# Editing a nanobody against a Pseudomonas Tsi6 domain-containing protein

The target, a Tsi6 domain-containing protein from Pseudomonas: MKPTTPLGYVQKAIDITAQRNKACPAYPIYGMLLNQLDYVKAVFEGREQDKSKLHQLSIGAIASKDFEENDPELARALKDAYYVAIQSARGLKVQLPD

The starting nanobody, numbered sequentially along its chain: QVQLQESGGGLVQPGGSLRLSCAASGSISSLLAMGWYRQDPGKGRELVALISRSDRIFYAGSVKGRFTISRDNAKNTVYLEMSSLKPEDTAVYYCNALKAITNFGYDKFWGQGTQVTVSS

Here is the predicted structure of the unmutated complex.
Amino acid sequence: MKPTTPLGYVQKAIDITAQRNKACPAYPIYGMLLNQLDYVKAVFEGREQDKSKLHQLSIGAIASKDFEENDPELARALKDAYYVAIQSARGLKVQLPD
Amino acid sequence: QVQLQESGGGLVQPGGSLRLSCAASGSISSLLAMGWYRQDPGKGRELVALISRSDRIFYAGSVKGRFTISRDNAKNTVYLEMSSLKPEDTAVYYCNALKAITNFGYDKFWGQGTQVTVSS
Repeated sequence: MKPTTPLGYVQKAIDITAQRNKACPAYPIYGMLLNQLDYVKAVFEGREQDKSKLHQLSIGAIASKDFEENDPELARALKDAYYVAIQSARGLKVQLPD
Repeated sequence: QVQLQESGGGLVQPGGSLRLSCAASGSISSLLAMGWYRQDPGKGRELVALISRSDRIFYAGSVKGRFTISRDNAKNTVYLEMSSLKPEDTAVYYCNALKAITNFGYDKFWGQGTQVTVSS
């Protein structure tokens, strides 16, 4: 249900996006989202040392532009993942969404 | 900038066929996918068919088995072959293109639409 960690929010967004991608593999935006989310996951898991791309994430903007009306579940998950990711990028103590 | 020019719409009897074409021009080297949406008056646009740069194809359930999407890369043109047309297929059909613009960004482009009417 509701994640209790920053990584949990990232994983939730991955799971929902992957589900959408499986249903429509021809829609390339899902793959673009998964690439960004996999990068965020790797950063949070310590597998990726270069955090500079956290400042270049477009997952929040994509959520608002393309999914807010037609896929609110995906849009919310992407915004939450962006929220935790951008706080980490800024060196903040990460607060959870809500 | 991407320009999309649709053609091939028209009036056809039930059970008939039409072929829609969409020619893309402009800055097209980074197109990720092209496809077709349709729209009834007062409703949102419905995805009908999509073909990705890597030739992955999607069809809406309501058209699967009756419509075929294809691409001619030499002409930068996508086709929608519509057969066994039903009155429910009546709509304005819009060509759509998705273009990569940055490492993490994209734009959507739309044609002006072509009317397909399936009626006795």

All structures and binding outcomes here were computed, and none was measured in an experiment.

## The CDR3 side of the interface

Predicted binding worsened with Phe104Trp + Tyr106Trp. In the parent, the best design so far, Phe104 lay against the target's Gln36, Gln56 and Leu57. Tyr106 covered the target's Ile29, Met32 and Ile62 and hydrogen-bonded to its Asp66. The candidate had no reliable binding pose, and either larger ring could have been responsible.

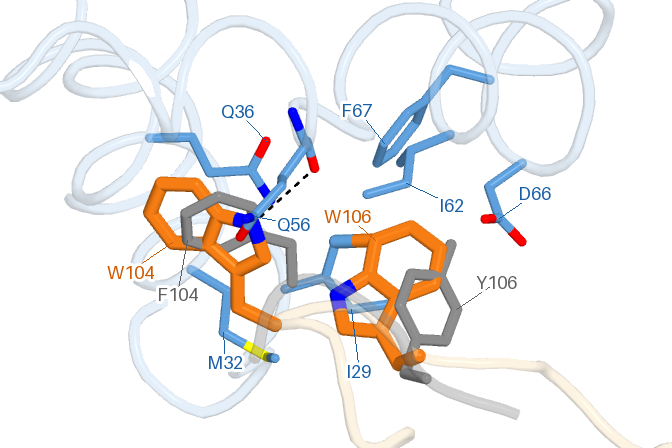
Phe104Trp + Tyr106Trp near the target's Met32, Gln36 and Asp66, with old side chains gray, new ones orange and target residues blue. Each close-up shows one of several predicted models, with close polar atoms joined by dashes; some don't hold up in repeat predictions, and the text doesn't count them.

Judged against the parent, Tyr106Ile + Lys108Asn gave weaker predicted binding. Both original residues engaged the target's Asp66, Tyr106 through a hydrogen bond and Lys108 through a salt bridge. Isoleucine has no hydroxyl and asparagine no charge, so losing both links may explain why no dependable pose emerged.

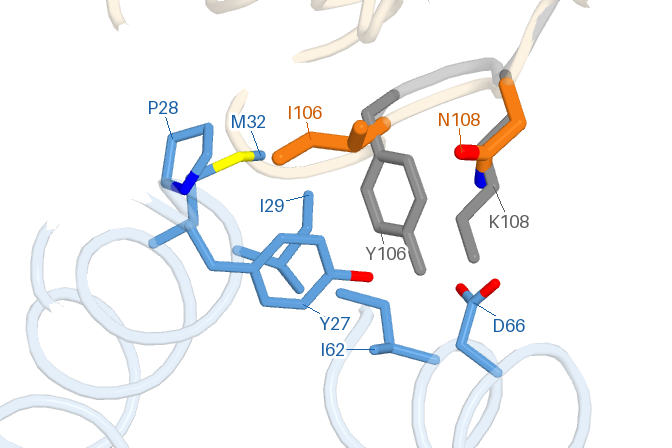
Tyr106Ile + Lys108Asn overlaid on the parent's pose, near the target's Ile29, Ile62 and Asp66.

## Around the target's Cys24 to Tyr27 loop

Swapped into the parent, Arg56Ile impaired modelled binding. Arg56, in CDR2, rested on the target's Pro25 and Ala26. The candidate's placement was uncertain, but a short, branched isoleucine may be unable to drape over this loop as a long, flexible arginine can.

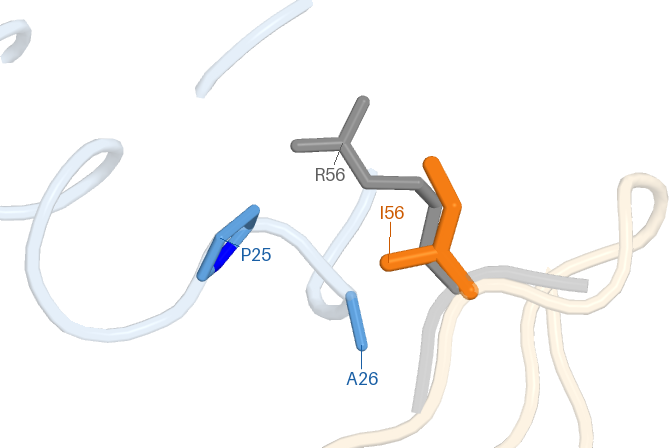
Arg56Ile overlaid on the parent's pose, beside the target's Pro25 and Ala26.

Computed binding fell with Leu50Trp. Leu50, also in CDR2, made nonpolar contact with the target's Ala26 and Tyr27. Tryptophan is hydrophobic too, but much bulkier, and the lack of a convincing pose could reflect crowding.

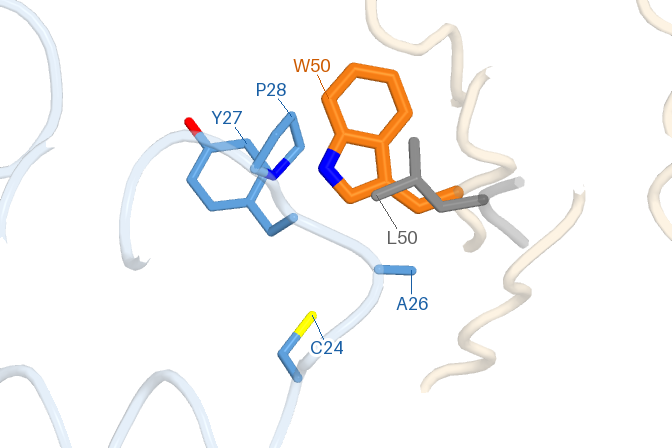
Leu50Trp beside the target's Ala26, Tyr27 and Pro28.

Compared with the parent, Ser52Asp + Leu98Phe was predicted to bind less well. Ser52 in CDR2 touched the target's Ala26, while Leu98 in CDR3 sat against its Tyr27, Pro28 and Ile29. The candidate found no trustworthy pose. A charge beside alanine or a rigid ring in place of leucine might each be unwelcome, and the pairing left their effects entangled.

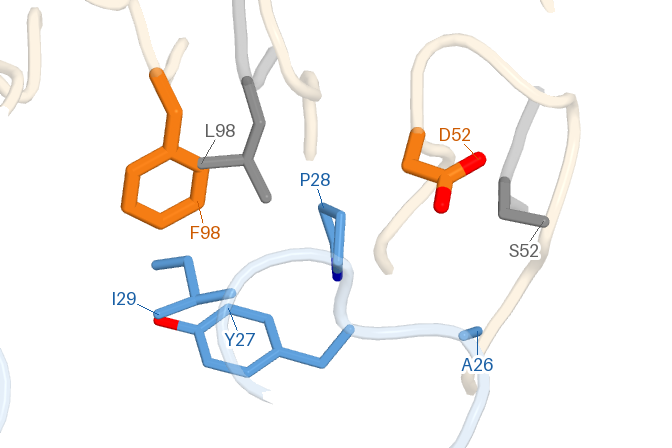
Ser52Asp + Leu98Phe near the target's Ala26, Tyr27, Pro28 and Ile29.

Introducing Ala33Tyr + Leu98Ile sharply impaired predicted binding. Ala33 in CDR1 and Leu98 both met the target's Pro28, and the candidate could not be placed with confidence. Replacing a methyl group with a tyrosine ring was the larger physical change and a plausible source of clashes, though this candidate could not assign blame.

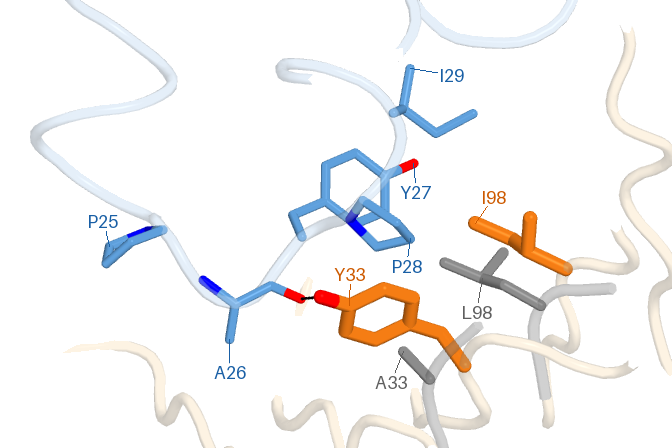
Ala33Tyr + Leu98Ile around the target's Tyr27, Pro28 and Ile29.

## Hydrophobic contacts in CDR3 and CDR2

Modelled binding worsened with Tyr106Met, and the pose became uncertain. Methionine could in principle suit the target's greasy Ile29, Met32 and Ile62, but it offers neither a flat ring nor a hydroxyl for Asp66. In this orientation, the site seemed to need more than hydrophobicity.

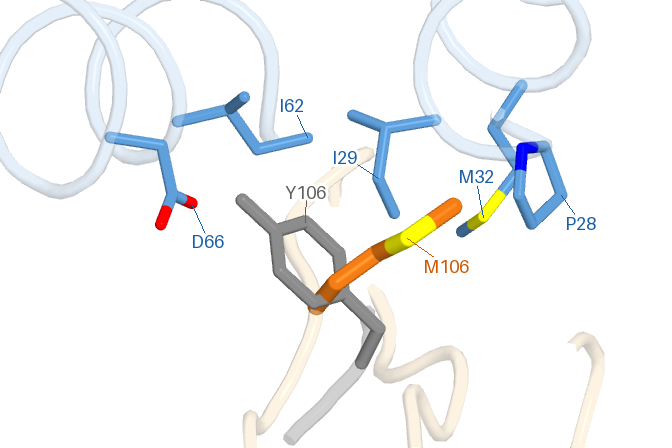
Tyr106Met overlaid on the parent's pose, among the target's Ile29, Met32, Ile62 and Asp66.

Relative to the parent, Leu50Asn diminished predicted binding. Asparagine is close to leucine in size, but it brings a polar amide to the spot facing the target's Ala26 and Tyr27. No credible pose remained. Together with the tryptophan result, this suggested that both size and nonpolar character mattered here.

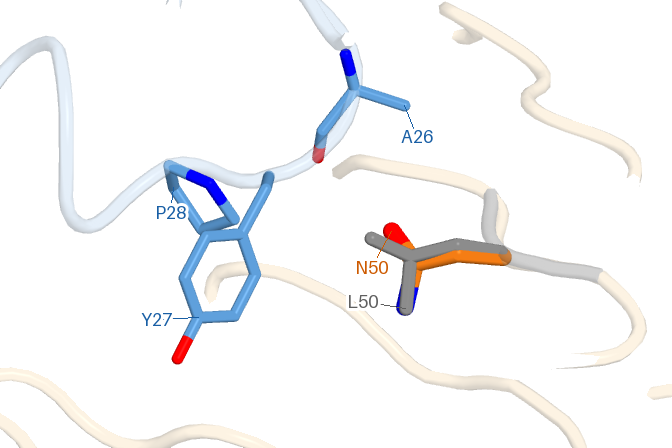
Leu50Asn overlaid on the parent's pose, next to the target's Ala26 and Tyr27.

Swapping in Phe104His + Tyr106Met left predicted binding about the same. The nanobody, however, docked differently. His104 met the target's Arg20 instead of the Gln36 and Gln56 region, while Met106 moved to the target's Cys24, Tyr27 and Tyr30. The similar outcome therefore did not show that these residues could do the original aromatics' jobs, and the parent was retained.

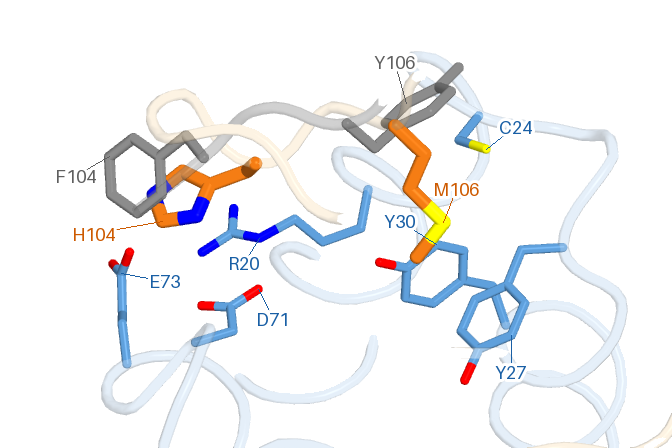
Phe104His + Tyr106Met near the target's Arg20, Cys24, Tyr27 and Tyr30, with the parent overlaid on the candidate's pose.

## CDR3 beside the target's Lys53 and Gln56

Predicted binding improved with Asn103Glu. Asn103 had only grazed the target's Gln56, whereas Glu103 formed a salt bridge with its Lys53. The extra length and negative charge apparently turned a nearly idle residue into a partner for that lysine. This candidate became the parent.

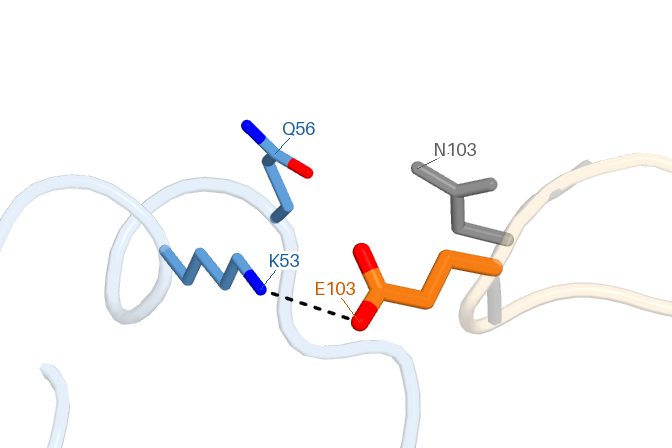
Asn103Glu with the target's Lys53 and Gln56.

Against the new parent, Phe104Tyr made no real difference to computed binding. Phe104 now also touched the target's Tyr39 and Lys53. Tyr104 lost those contacts and a backbone hydrogen bond to the target's Gln36, but kept its packing on Gln36, Gln56 and Leu57 and a backbone bond to the target's Ser58. The hydroxyl found no evident partner, and phenylalanine stayed.

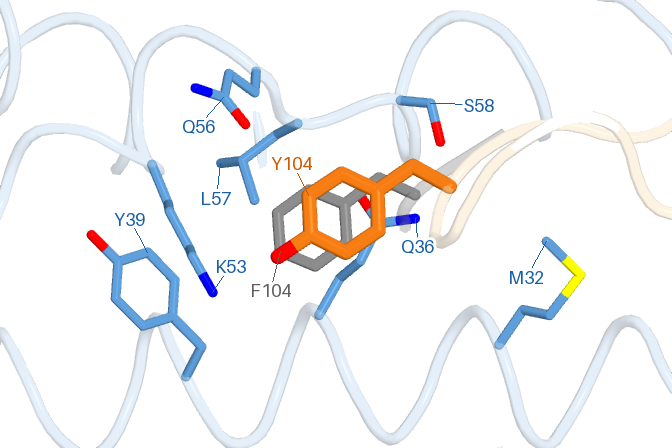
Phe104Tyr among the target's Gln36, Tyr39, Lys53, Gln56 and Leu57.

## The CDR2 side of the interface

Placed in the parent, Leu50Gln + Asp107Asn greatly impaired modelled binding, leaving no reliable pose. Glutamine again put an amide where leucine had met the target's Ala26 and Tyr27. Asp107 in CDR3 had no consistent contact with the target, but it might have supported the loop's shape, so the loss could not be pinned on position 50 alone.

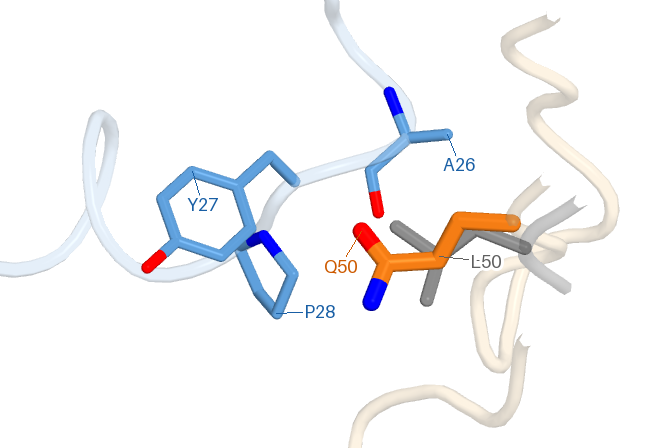
The Leu50Gln edit near the target's Ala26, Tyr27 and Pro28.

Computed binding strengthened with Phe58Ser. The nanobody's Phe58 had simply leaned on the target's Cys24. Serine kept that contact and added a hydrogen bond to the backbone of the target's Ala26, suggesting that this loop was better served by a small polar group. Elsewhere, Phe104 lost its backbone bond to the target's Gln36 and its contact with Leu57. The edit was carried forward.

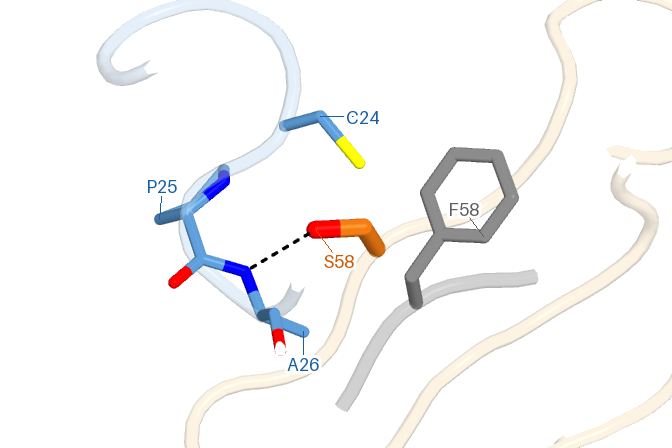
Phe58Ser beside the target's Cys24, Pro25 and Ala26.

Judged against this parent, Ser52Val gave far weaker predicted binding. Serine had fitted against the target's Ala26, and with valine no convincing pose was found. Valine is only modestly larger, but it branches close to the backbone and lacks a polar group, either of which might have disturbed CDR2.

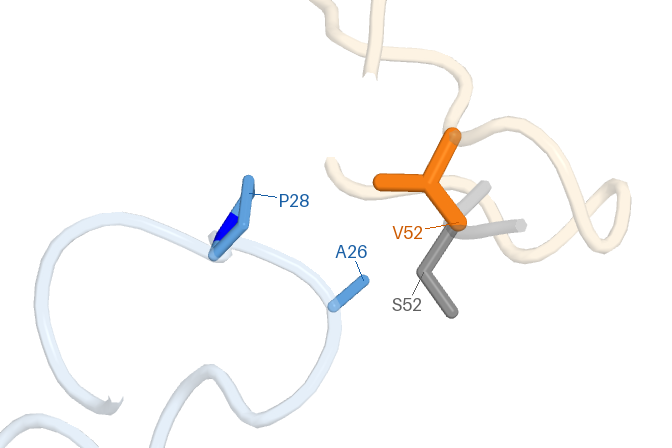
Ser52Val near the target's Ala26 and Pro28.

Substituted at the same position, Ser52Asn did not appreciably alter modelled binding. Asparagine touched the target's Ala26 just as serine had. Size alone thus seemed a poor explanation for the valine result, and a compact, uncharged polar residue appeared to suit the spot. The parent kept its serine.

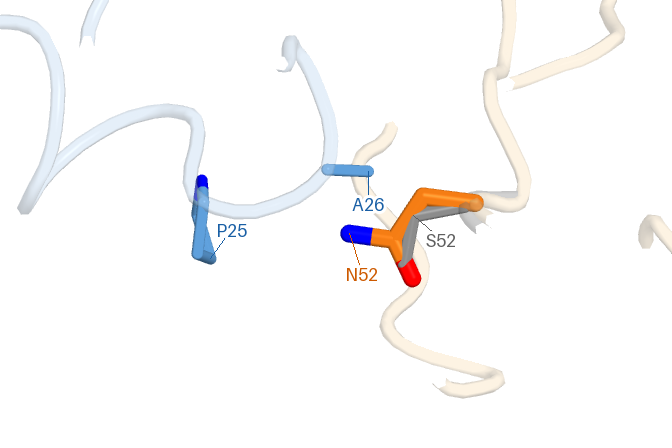
Ser52Asn next to the target's Pro25 and Ala26.

## Along the CDR3 loop

Predicted binding held with Gly105Asn. Gly105 only brushed the target's Met32, and asparagine added just a glancing contact with the target's Ser58. The position evidently had room for a side chain but little for it to grip, and the edit was not kept.

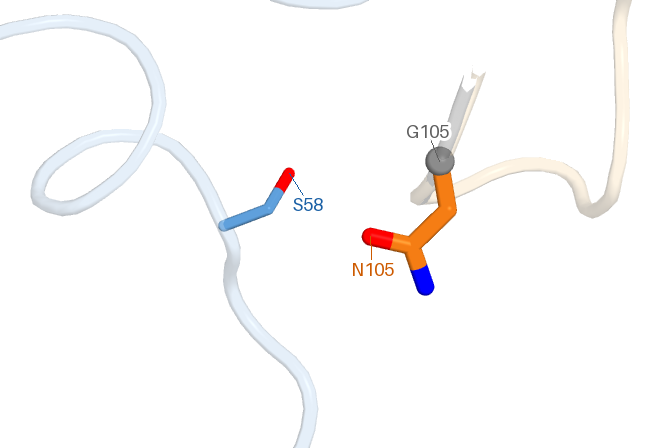
Gly105Asn near the target's Ser58.

Compared with the parent, Leu98Ile improved computed binding. Isoleucine stayed on the target's Tyr27 and Pro28 but gave up Ile29. Meanwhile, the nanobody's Lys108 gained packing and a hydrogen bond with Tyr27, so the reshaped side chain may have helped by letting a neighbor settle. This candidate became the parent. It also pointed to Ala33Tyr as the likelier problem in the earlier pairing, although the background had since changed.

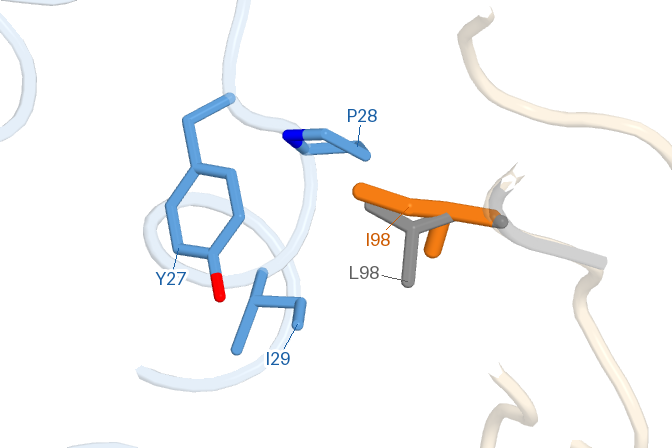
Leu98Ile against the target's Tyr27, Pro28 and Ile29.

Swapped into the parent, Phe104Trp + Gly105Ser boosted predicted binding, and both edits were kept. Phe104 had been touching the target's Gln36, Lys53 and Gln56. The broader tryptophan ring also reached Tyr39 and Leu57, and the backbone bond to the target's Ser58 persisted. Ser105, like glycine, only skimmed the target's Met32. The contacts pointed toward tryptophan, but serine could have shaped the loop, and neither was tested alone. Trp104 had fared differently alongside Trp106 in the starting design, a reminder that context matters.

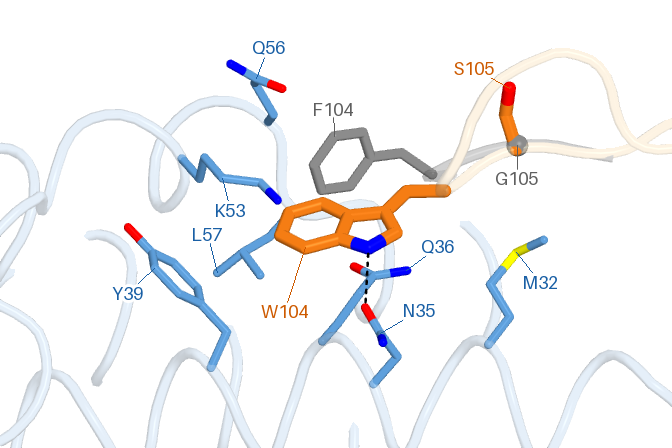
Phe104Trp + Gly105Ser near the target's Met32, Gln36, Tyr39, Lys53, Gln56 and Leu57.

## What this target wants from a binder

The best design combined Phe58Ser + Leu98Ile + Asn103Glu + Phe104Trp + Gly105Ser. It had a confidently modelled interface and was predicted to bind far better than the start.

Its sequence: QVQLQESGGGLVQPGGSLRLSCAASGSISSLLAMGWYRQDPGKGRELVALISRSDRISYAGSVKGRFTISRDNAKNTVYLEMSSLKPEDTAVYYCNAIKAITEWSYDKFWGQGTQVTVSS

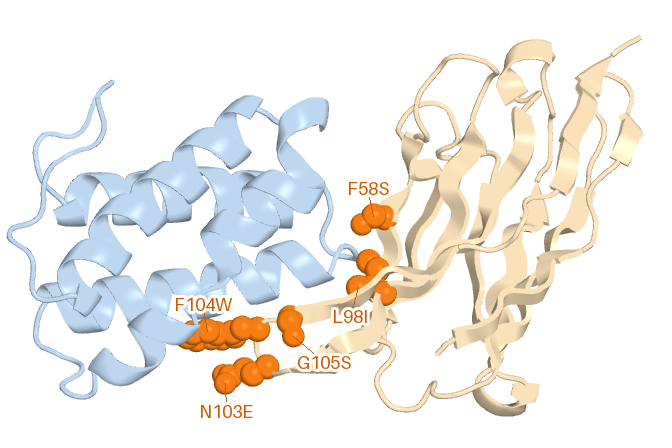
The whole complex, with the target pale blue, the nanobody pale orange and side chains that differ from the start as orange spheres.

On the target's helices, the predictions favored aromatics flanked by complementary charges in CDR3. Trp104, paired with Ser105, spanned the target's surface around Gln36, Tyr39 and Gln56, while Tyr106 covered Ile29, Met32 and Ile62 and offered its hydroxyl to Asp66. Glu103 matched the target's Lys53, and Lys108 engaged its Asp66 and Tyr27.

Along the target's Cys24 to Pro28 stretch, the predictions favored a close fit: aliphatic Leu50 and Ile98, serine or asparagine at 52, a long Arg56 and a hydrogen-bonding serine at the nanobody's position 58. Leu32 and Ala33 in CDR1 completed the contact with the target's Pro28.

The predictions argued against bulky or polar residues at 50, valine at 52, isoleucine at 56 and replacing Tyr106. Large rings at 33 or 98, aspartate at 52 and removing the charge at 107 or 108 also looked risky, though each was tested only alongside another edit.